# Shaping a nanobody against a DUF4332 protein

The surface this nanobody covers is mostly helical, mixing leucine, valine and alanine side chains with polar and charged ones, and it takes in a few loop residues. It belongs to a DUF4332 domain-containing protein from Cyanobacteriota.

Target sequence: MQNLDRSPQTKILSKNWQIGELPGLNSQEQAQLAQLGISTTLQLLQQCRTTTQKQALATRLRVRVENVNKWVALADLARIPSVGCQYCGVLLHTGIISVAQLAQTPLHRLHQQILRLQVATFQRRDLCPSRSEIQGWINQARSLVSHS

Starting nanobody: QVQLVETGGGLVQPGGSLRLSCTASGFTFSDASFRWVRQAPGKGLEWLSGIEPGDGTTTYADSVKGRFTISRDNAKNTLYLQMNSLQPDDTAVYFCAAIVEVYHPLVGFPVPGLYWGQGTQVTVSS

Here is the predicted structure of the unmutated complex.
Amino acid sequence: MQNLDRSPQTKILSKNWQIGELPGLNSQEQAQLAQLGISTTLQLLQQCRTTTQKQALATRLRVRVENVNKWVALADLARIPSVGCQYCGVLLHTGIISVAQLAQTPLHRLHQQILRLQVATFQRRDLCPSRSEIQGWINQARSLVSHS
Amino acid sequence: QVQLVETGGGLVQPGGSLRLSCTASGFTFSDASFRWVRQAPGKGLEWLSGIEPGDGTTTYADSVKGRFTISRDNAKNTLYLQMNSLQPDDTAVYFCAAIVEVYHPLVGFPVPGLYWGQGTQVTVSS
């Protein structure tokens, strides 16, 4: 019998991605990040824990710090395994900028916002993930917040 | 703070016309893409029309092409939908939506955003 007396949440580990899978990075930015030892999304997050670190990275890459802030927000959201690099951009467009924020977002509100996005942007209601899938995102976000 | 307010809905007879307006604030109006979307009673959201910033390219759903016209007046921060030849199955709540990047100081970068009005009711009935 599988362990039915475990906590209500399964422990979730952050998902790591090759940096090139992150939306909004061009090939030059990817190469520059690699030269600085940043080849994955978790490496980016490790080197960008503070405002000072984000500014230092932006200076070294000769980009605006807003670019780094956006990459970090997307990389943070992509840590959620069921979100990943596939849905981190969708979450950003609905106004979700962090795992902690997602963990506190009501399912009905988030589902409505994603549906509106798919209709207004892509004219496709059928591209909206199911309520069950979105609940899974929220549950994994809650797991990551409680163990970070 | 972003705000979209639709006006101009009401009761109209079949074959009639209405002009909807959407007044916008809280972002640079000329930078936004706009959409009209409707929701008929008991139905899902239906995209109707879009207009892009810059060149003002317009698009229409097949169900309204030739009857509806989207336009914008950047000087008045107002989006319009001219609706002609209305039929009972055009009865719905009509929403305007804006797609625009908005800078949020706490986030530290321009966030692409979708903003949605509260809607205006259009009823086509004999």

Every structure and binding outcome here is a prediction, with no affinity measurement behind it. Residues are numbered sequentially along each chain, not by an antibody scheme. Each design is compared with its parent, the best design so far. All mutations are in the binder, whose variable loops are called CDRs.

Design 1. Valine 107 to arginine changes a CDR3 residue that rests against target Ile97. Predicted affinity decreases. The arginine still touches Ile97 and adds a hydrogen bond to the backbone of target Gly95, but one bond may not repay the cost of drawing a charged group partly out of water.

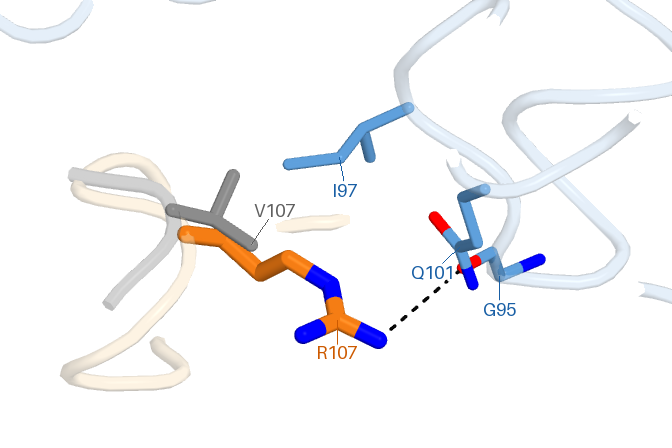
Valine 107 to arginine, with the old side chain gray, the new one orange, and target Gly95, Ile97 and Gln101 blue. Throughout, dashed lines are the polar contacts of just the one model drawn; only those that persist from model to model count as bonds in the text.

Design 2. In CDR1, arginine 35 to leucine replaces a residue that lies against target Ala120 and hydrogen bonds to its backbone. The design is expected to be a weaker binder. Leucine keeps the packing, but its side chain cannot make the bond, which probably explains the loss.

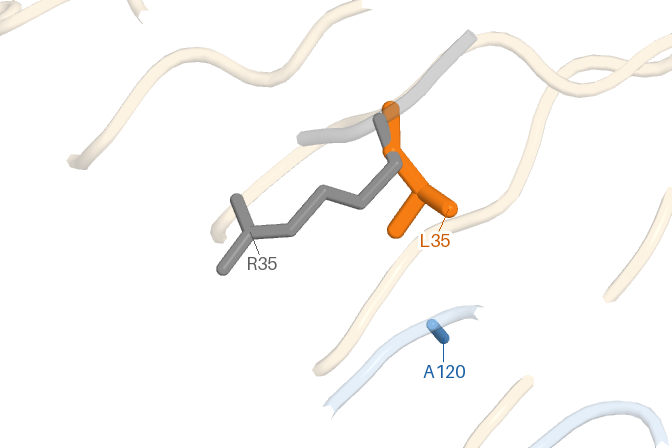
Arginine 35 to leucine beside target Ala120.

Design 3. Proline 110 to valine alters a CDR3 contact with target Glu66. The modelled interface deteriorates. Valine only grazes target Glu66 and Lys70, and a new salt bridge from binder Glu101 to Lys70 does not compensate. The proline ring may hold this stretch in a shape that fits the helix.

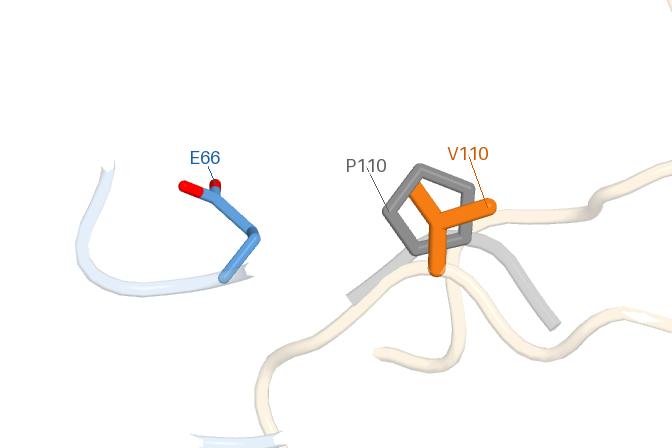
Proline 110 to valine beside target Glu66.

Design 4. Glycine 108 to asparagine adds a side chain where the CDR3 backbone hydrogen bonds to target Asn69. The mutation is computed to be unfavorable. The bond survives, so the contacts offer no explanation; perhaps the loop needs backbone angles that glycine adopts more easily.

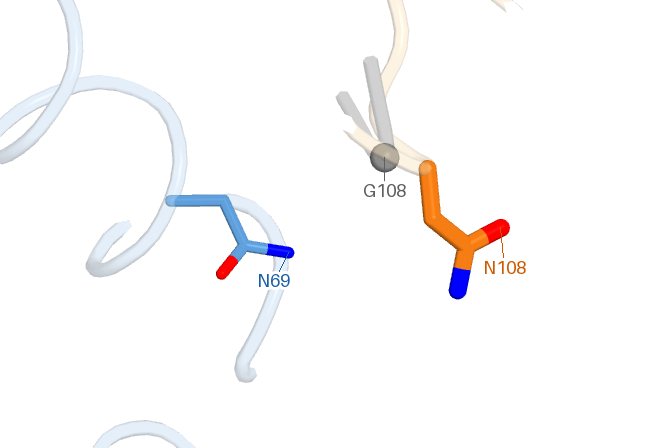
Glycine 108 to asparagine next to target Asn69.

Design 5. Leucine 114 to tyrosine places an aromatic ring where CDR3 meets target Arg116, Leu117 and Ala120. This design is inferior by the score. Tyrosine keeps Leu117 and reaches target His93, hydrogen bonding to it, but leaves Arg116 and Ala120. Binder Leu45 also loses Arg116, suggesting that the ring disturbs how the nanobody sits on this helix.

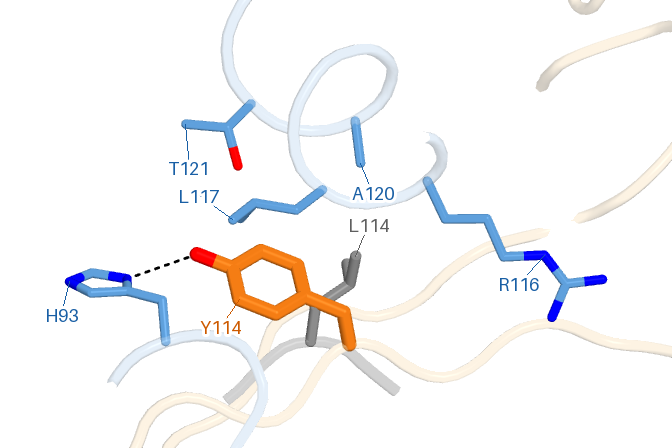
Leucine 114 to tyrosine among target His93, Arg116, Leu117, Ala120 and Thr121.

Design 6. Leucine 114 to tryptophan sets a larger ring against the same three target residues. A weaker binder is expected. Tryptophan retains Leu117 and Ala120 and gains packing and a hydrogen bond with target Thr121, yet it too gives up Arg116. Bulky aromatics seem to fit poorly here, even when they add a bond.

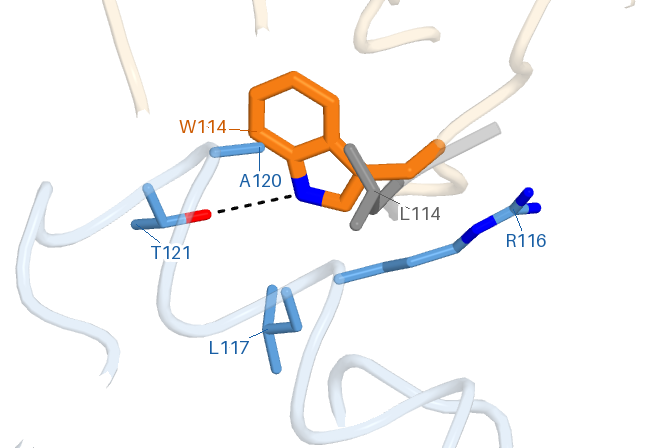
Leucine 114 to tryptophan with target Arg116, Leu117, Ala120 and Thr121.

Design 7. Glycine 113 to leucine enlarges a CDR3 residue that only brushes target His93. The modelled interface improves, and this design replaces the starting nanobody as parent. Leucine settles against His93, while binder His104 now meets target Ile97 and binder Val111 meets target Leu92. The added side chain probably covers surface that glycine leaves unused.

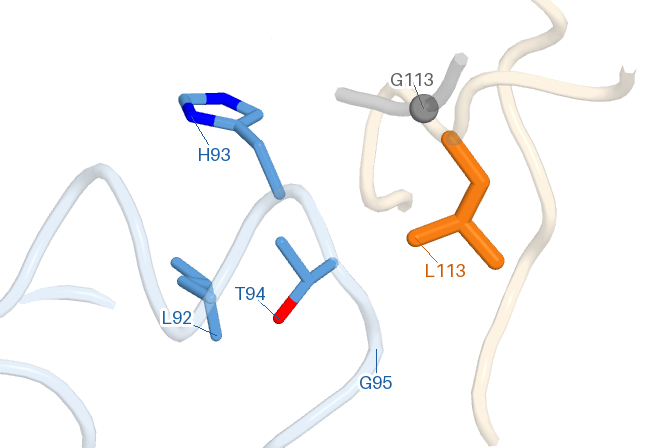
Glycine 113 to leucine near target Leu92, His93, Thr94 and Gly95.

Design 8. Phenylalanine 109 to serine removes a CDR3 ring nestled among target Glu66, Asn69, Lys70, Ala73 and Leu92. Predicted affinity decreases. Serine reaches only Glu66, and a new hydrogen bond from the backbone of binder Pro110 to Lys70 apparently cannot replace the lost packing. Even charged residues such as lysine offer stretches of hydrocarbon for a ring to lie on.

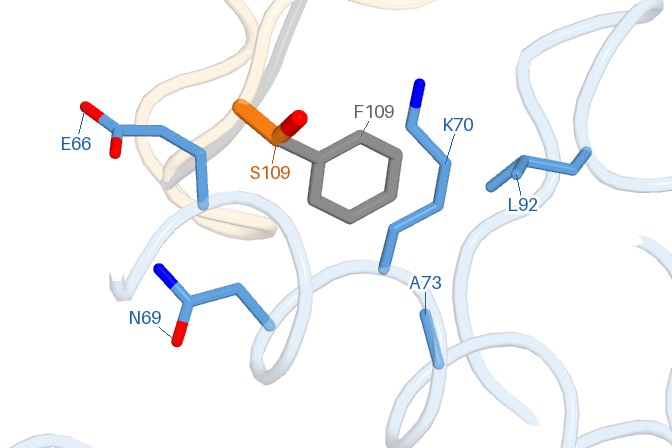
Phenylalanine 109 to serine among target Glu66, Asn69, Lys70, Ala73 and Leu92.

Design 9. Leucine 114 to asparagine brings a compact polar group to the contact with target Arg116, Leu117 and Ala120. Predicted affinity is essentially unchanged, and the parent keeps leucine. Asparagine touches Leu117 and hydrogen bonds to target Thr121, plausibly offsetting the lost packing without the bulk of a ring.

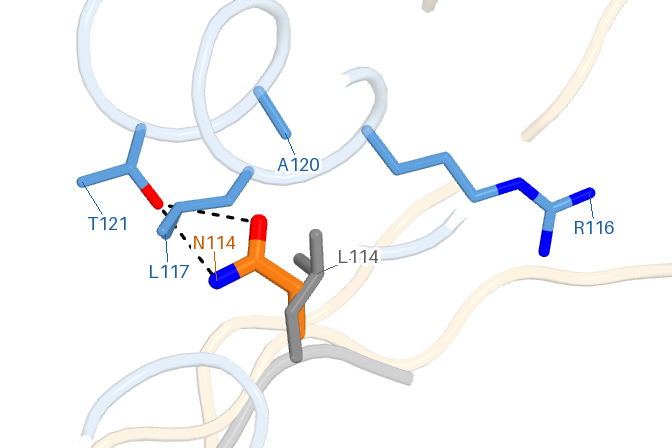
Leucine 114 to asparagine with target Arg116, Leu117, Ala120 and Thr121.

Design 10. Proline 112 to alanine changes a CDR3 residue that leans on target His93. The mutation is computed to be favorable and is carried forward. The alanine backbone hydrogen bonds to His93, and binder Pro110 regains its packing against target Glu66. Proline has no backbone NH, so replacing it likely supplies a donor the histidine can use.

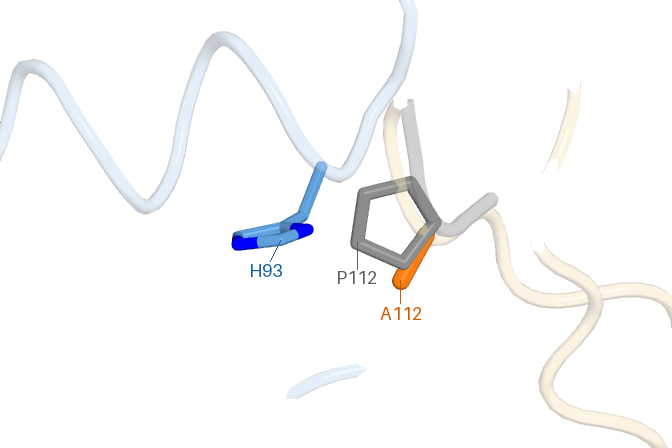
Proline 112 to alanine beside target His93.

Design 11. Histidine 104 to aspartate puts a negative charge at a CDR3 position touching target Ile97. Predicted affinity increases, making this the new parent. Aspartate has no lasting target contact, binder Val107 loses a backbone hydrogen bond to target Asn69, and binder Val111 eases away from target Leu92. These contacts do not explain the gain, though longer-range attraction to the positively charged target is one possibility.

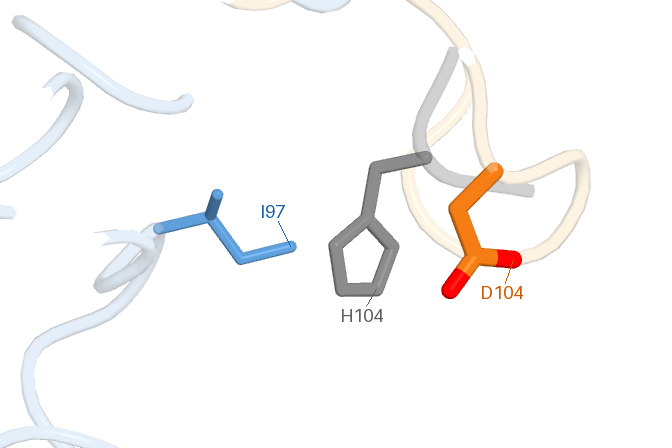
Histidine 104 to aspartate, shown with target Ile97.

Design 12. Alanine 112 to asparagine lengthens the side chain where the binder backbone bonds to target His93. The design is about level by the score, so alanine stays. The same hydrogen bond persists, supporting the idea that the backbone matters more here than the side chain.

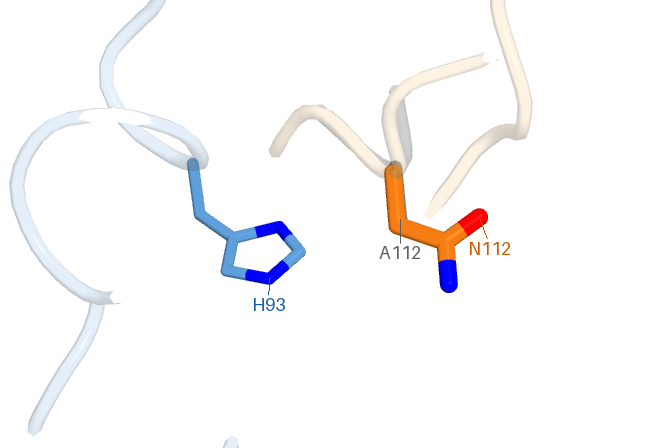
Alanine 112 to asparagine beside target His93.

Design 13. Phenylalanine 109 to serine returns in the current parent, where the ring still contacts target Glu66, Asn69, Lys70, Ala73 and Leu92. The modelled interface deteriorates sharply. Serine touches only Glu66, hydrogen bonding to its backbone. Binder Pro110 gains a backbone bond to Lys70 and binder Leu45 meets target Leu115, but these additions seem a poor substitute for the ring.

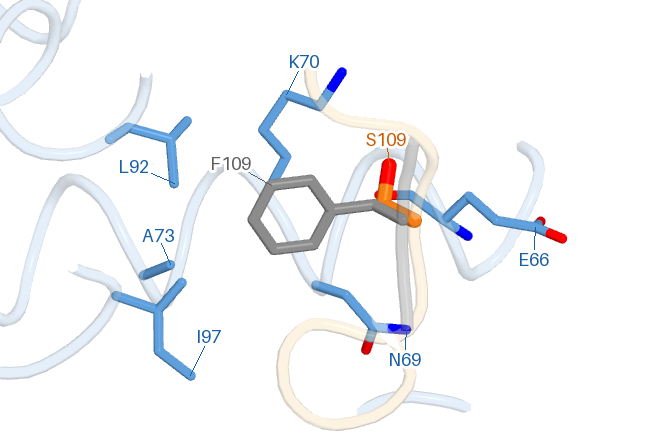
Phenylalanine 109 to serine with target Glu66, Asn69, Lys70, Ala73, Leu92 and Ile97.

Design 14. Phenylalanine 109 to tryptophan offers that same pocket a bigger aromatic group. The design is expected to be a much weaker binder. Tryptophan keeps all of phenylalanine's partners and adds target Ile97, but binder Pro110 loses target Glu66 and binder Leu113 loses target His93. The larger ring may lift neighboring parts of the loop off the surface.

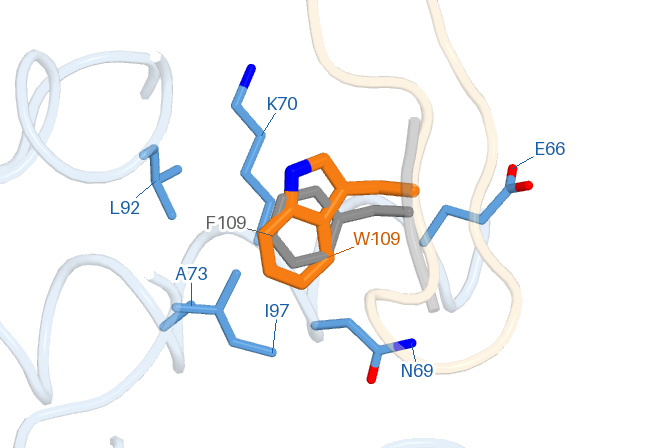
Phenylalanine 109 to tryptophan among target Glu66, Asn69, Lys70, Ala73, Leu92 and Ile97.

Design 15. Valine 107 to tryptophan adds bulk at the contact with target Ile97. The mutation is computed to be roughly neutral and is not kept. Tryptophan still rests on Ile97, while binder Leu45 and Val111 pick up target Leu115 and Leu92, respectively. Since a large side chain is tolerated, arginine's earlier penalty more likely reflects charge than size.

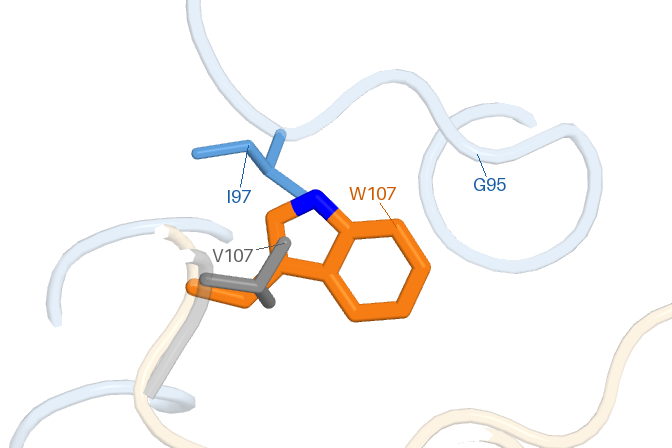
Valine 107 to tryptophan near target Gly95 and Ile97.

Design 16. Phenylalanine 109 to glutamate swaps the ring for an acid amid target Glu66, Asn69, Lys70, Ala73 and Leu92. This design is far inferior by the score. Its binding geometry cannot be modelled reliably, so no new contacts can be assigned. Losing the ring and bringing a negative charge near Glu66 are both plausible causes.

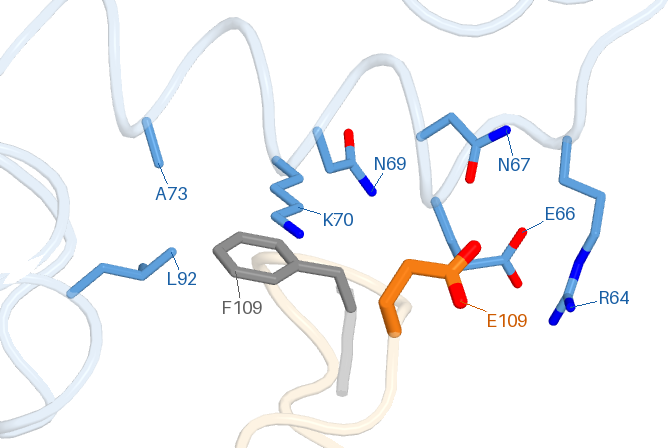
Phenylalanine 109 to glutamate with target Arg64, Glu66, Asn67, Asn69, Lys70, Ala73 and Leu92.

Design 17. Valine 111 to isoleucine extends a CDR3 residue that skims target Leu92 and His93. Predicted affinity holds about steady, and valine remains. Isoleucine makes only glancing contact with those residues and target Ile97, so the extra carbon probably buries little surface.

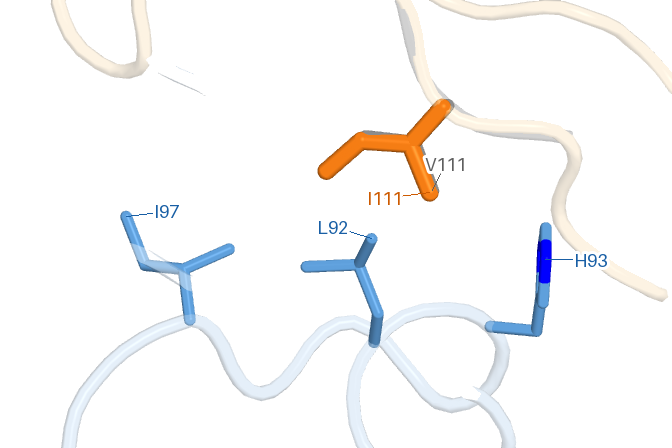
Valine 111 to isoleucine near target Leu92, His93 and Ile97.

The best design overall is design 11, which combines glycine 113 to leucine, proline 112 to alanine and histidine 104 to aspartate. It is far superior to the starting nanobody by the score, and its interface is predicted with confidence.

Final nanobody: QVQLVETGGGLVQPGGSLRLSCTASGFTFSDASFRWVRQAPGKGLEWLSGIEPGDGTTTYADSVKGRFTISRDNAKNTLYLQMNSLQPDDTAVYFCAAIVEVYDPLVGFPVALLYWGQGTQVTVSS

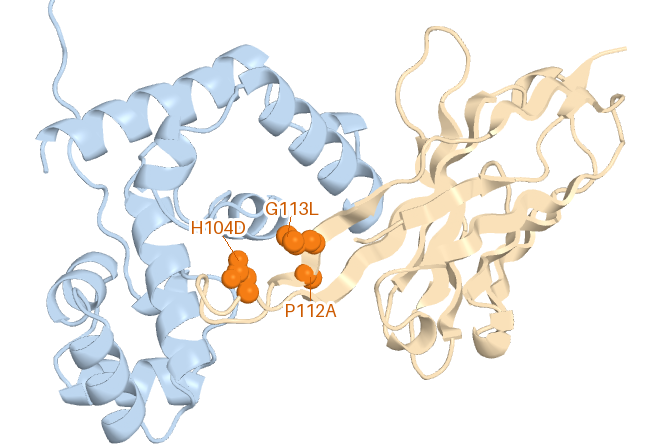
The final complex, with the target pale blue, the binder pale orange, and the side chains of binder Asp104, Ala112 and Leu113 as orange spheres.

Against this target, the predictions favor a CDR3 anchored by Phe109 in the pocket formed by target Glu66, Asn69, Lys70, Ala73 and Leu92, with binder Gly108 and Pro110 on either side. At target His93, they favor a backbone free to hydrogen bond at binder position 112 and a packing side chain such as leucine at 113. Position 114 suits a compact residue, leucine or asparagine, and 107 accepts small or large hydrophobic groups. Aspartate is preferred to histidine at 104, for uncertain reasons.

Outside CDR3, the predictions favor keeping binder Arg35 and its bond to the backbone of target Ala120. Framework residues Val37, Leu45, Trp47 and Trp116 cover target Arg116, Val119 and Gln123, although no mutation tests them. The changes to avoid are serine, glutamate or tryptophan at 109, large aromatics at 114, arginine at 107, asparagine at 108, valine at 110 and leucine at 35.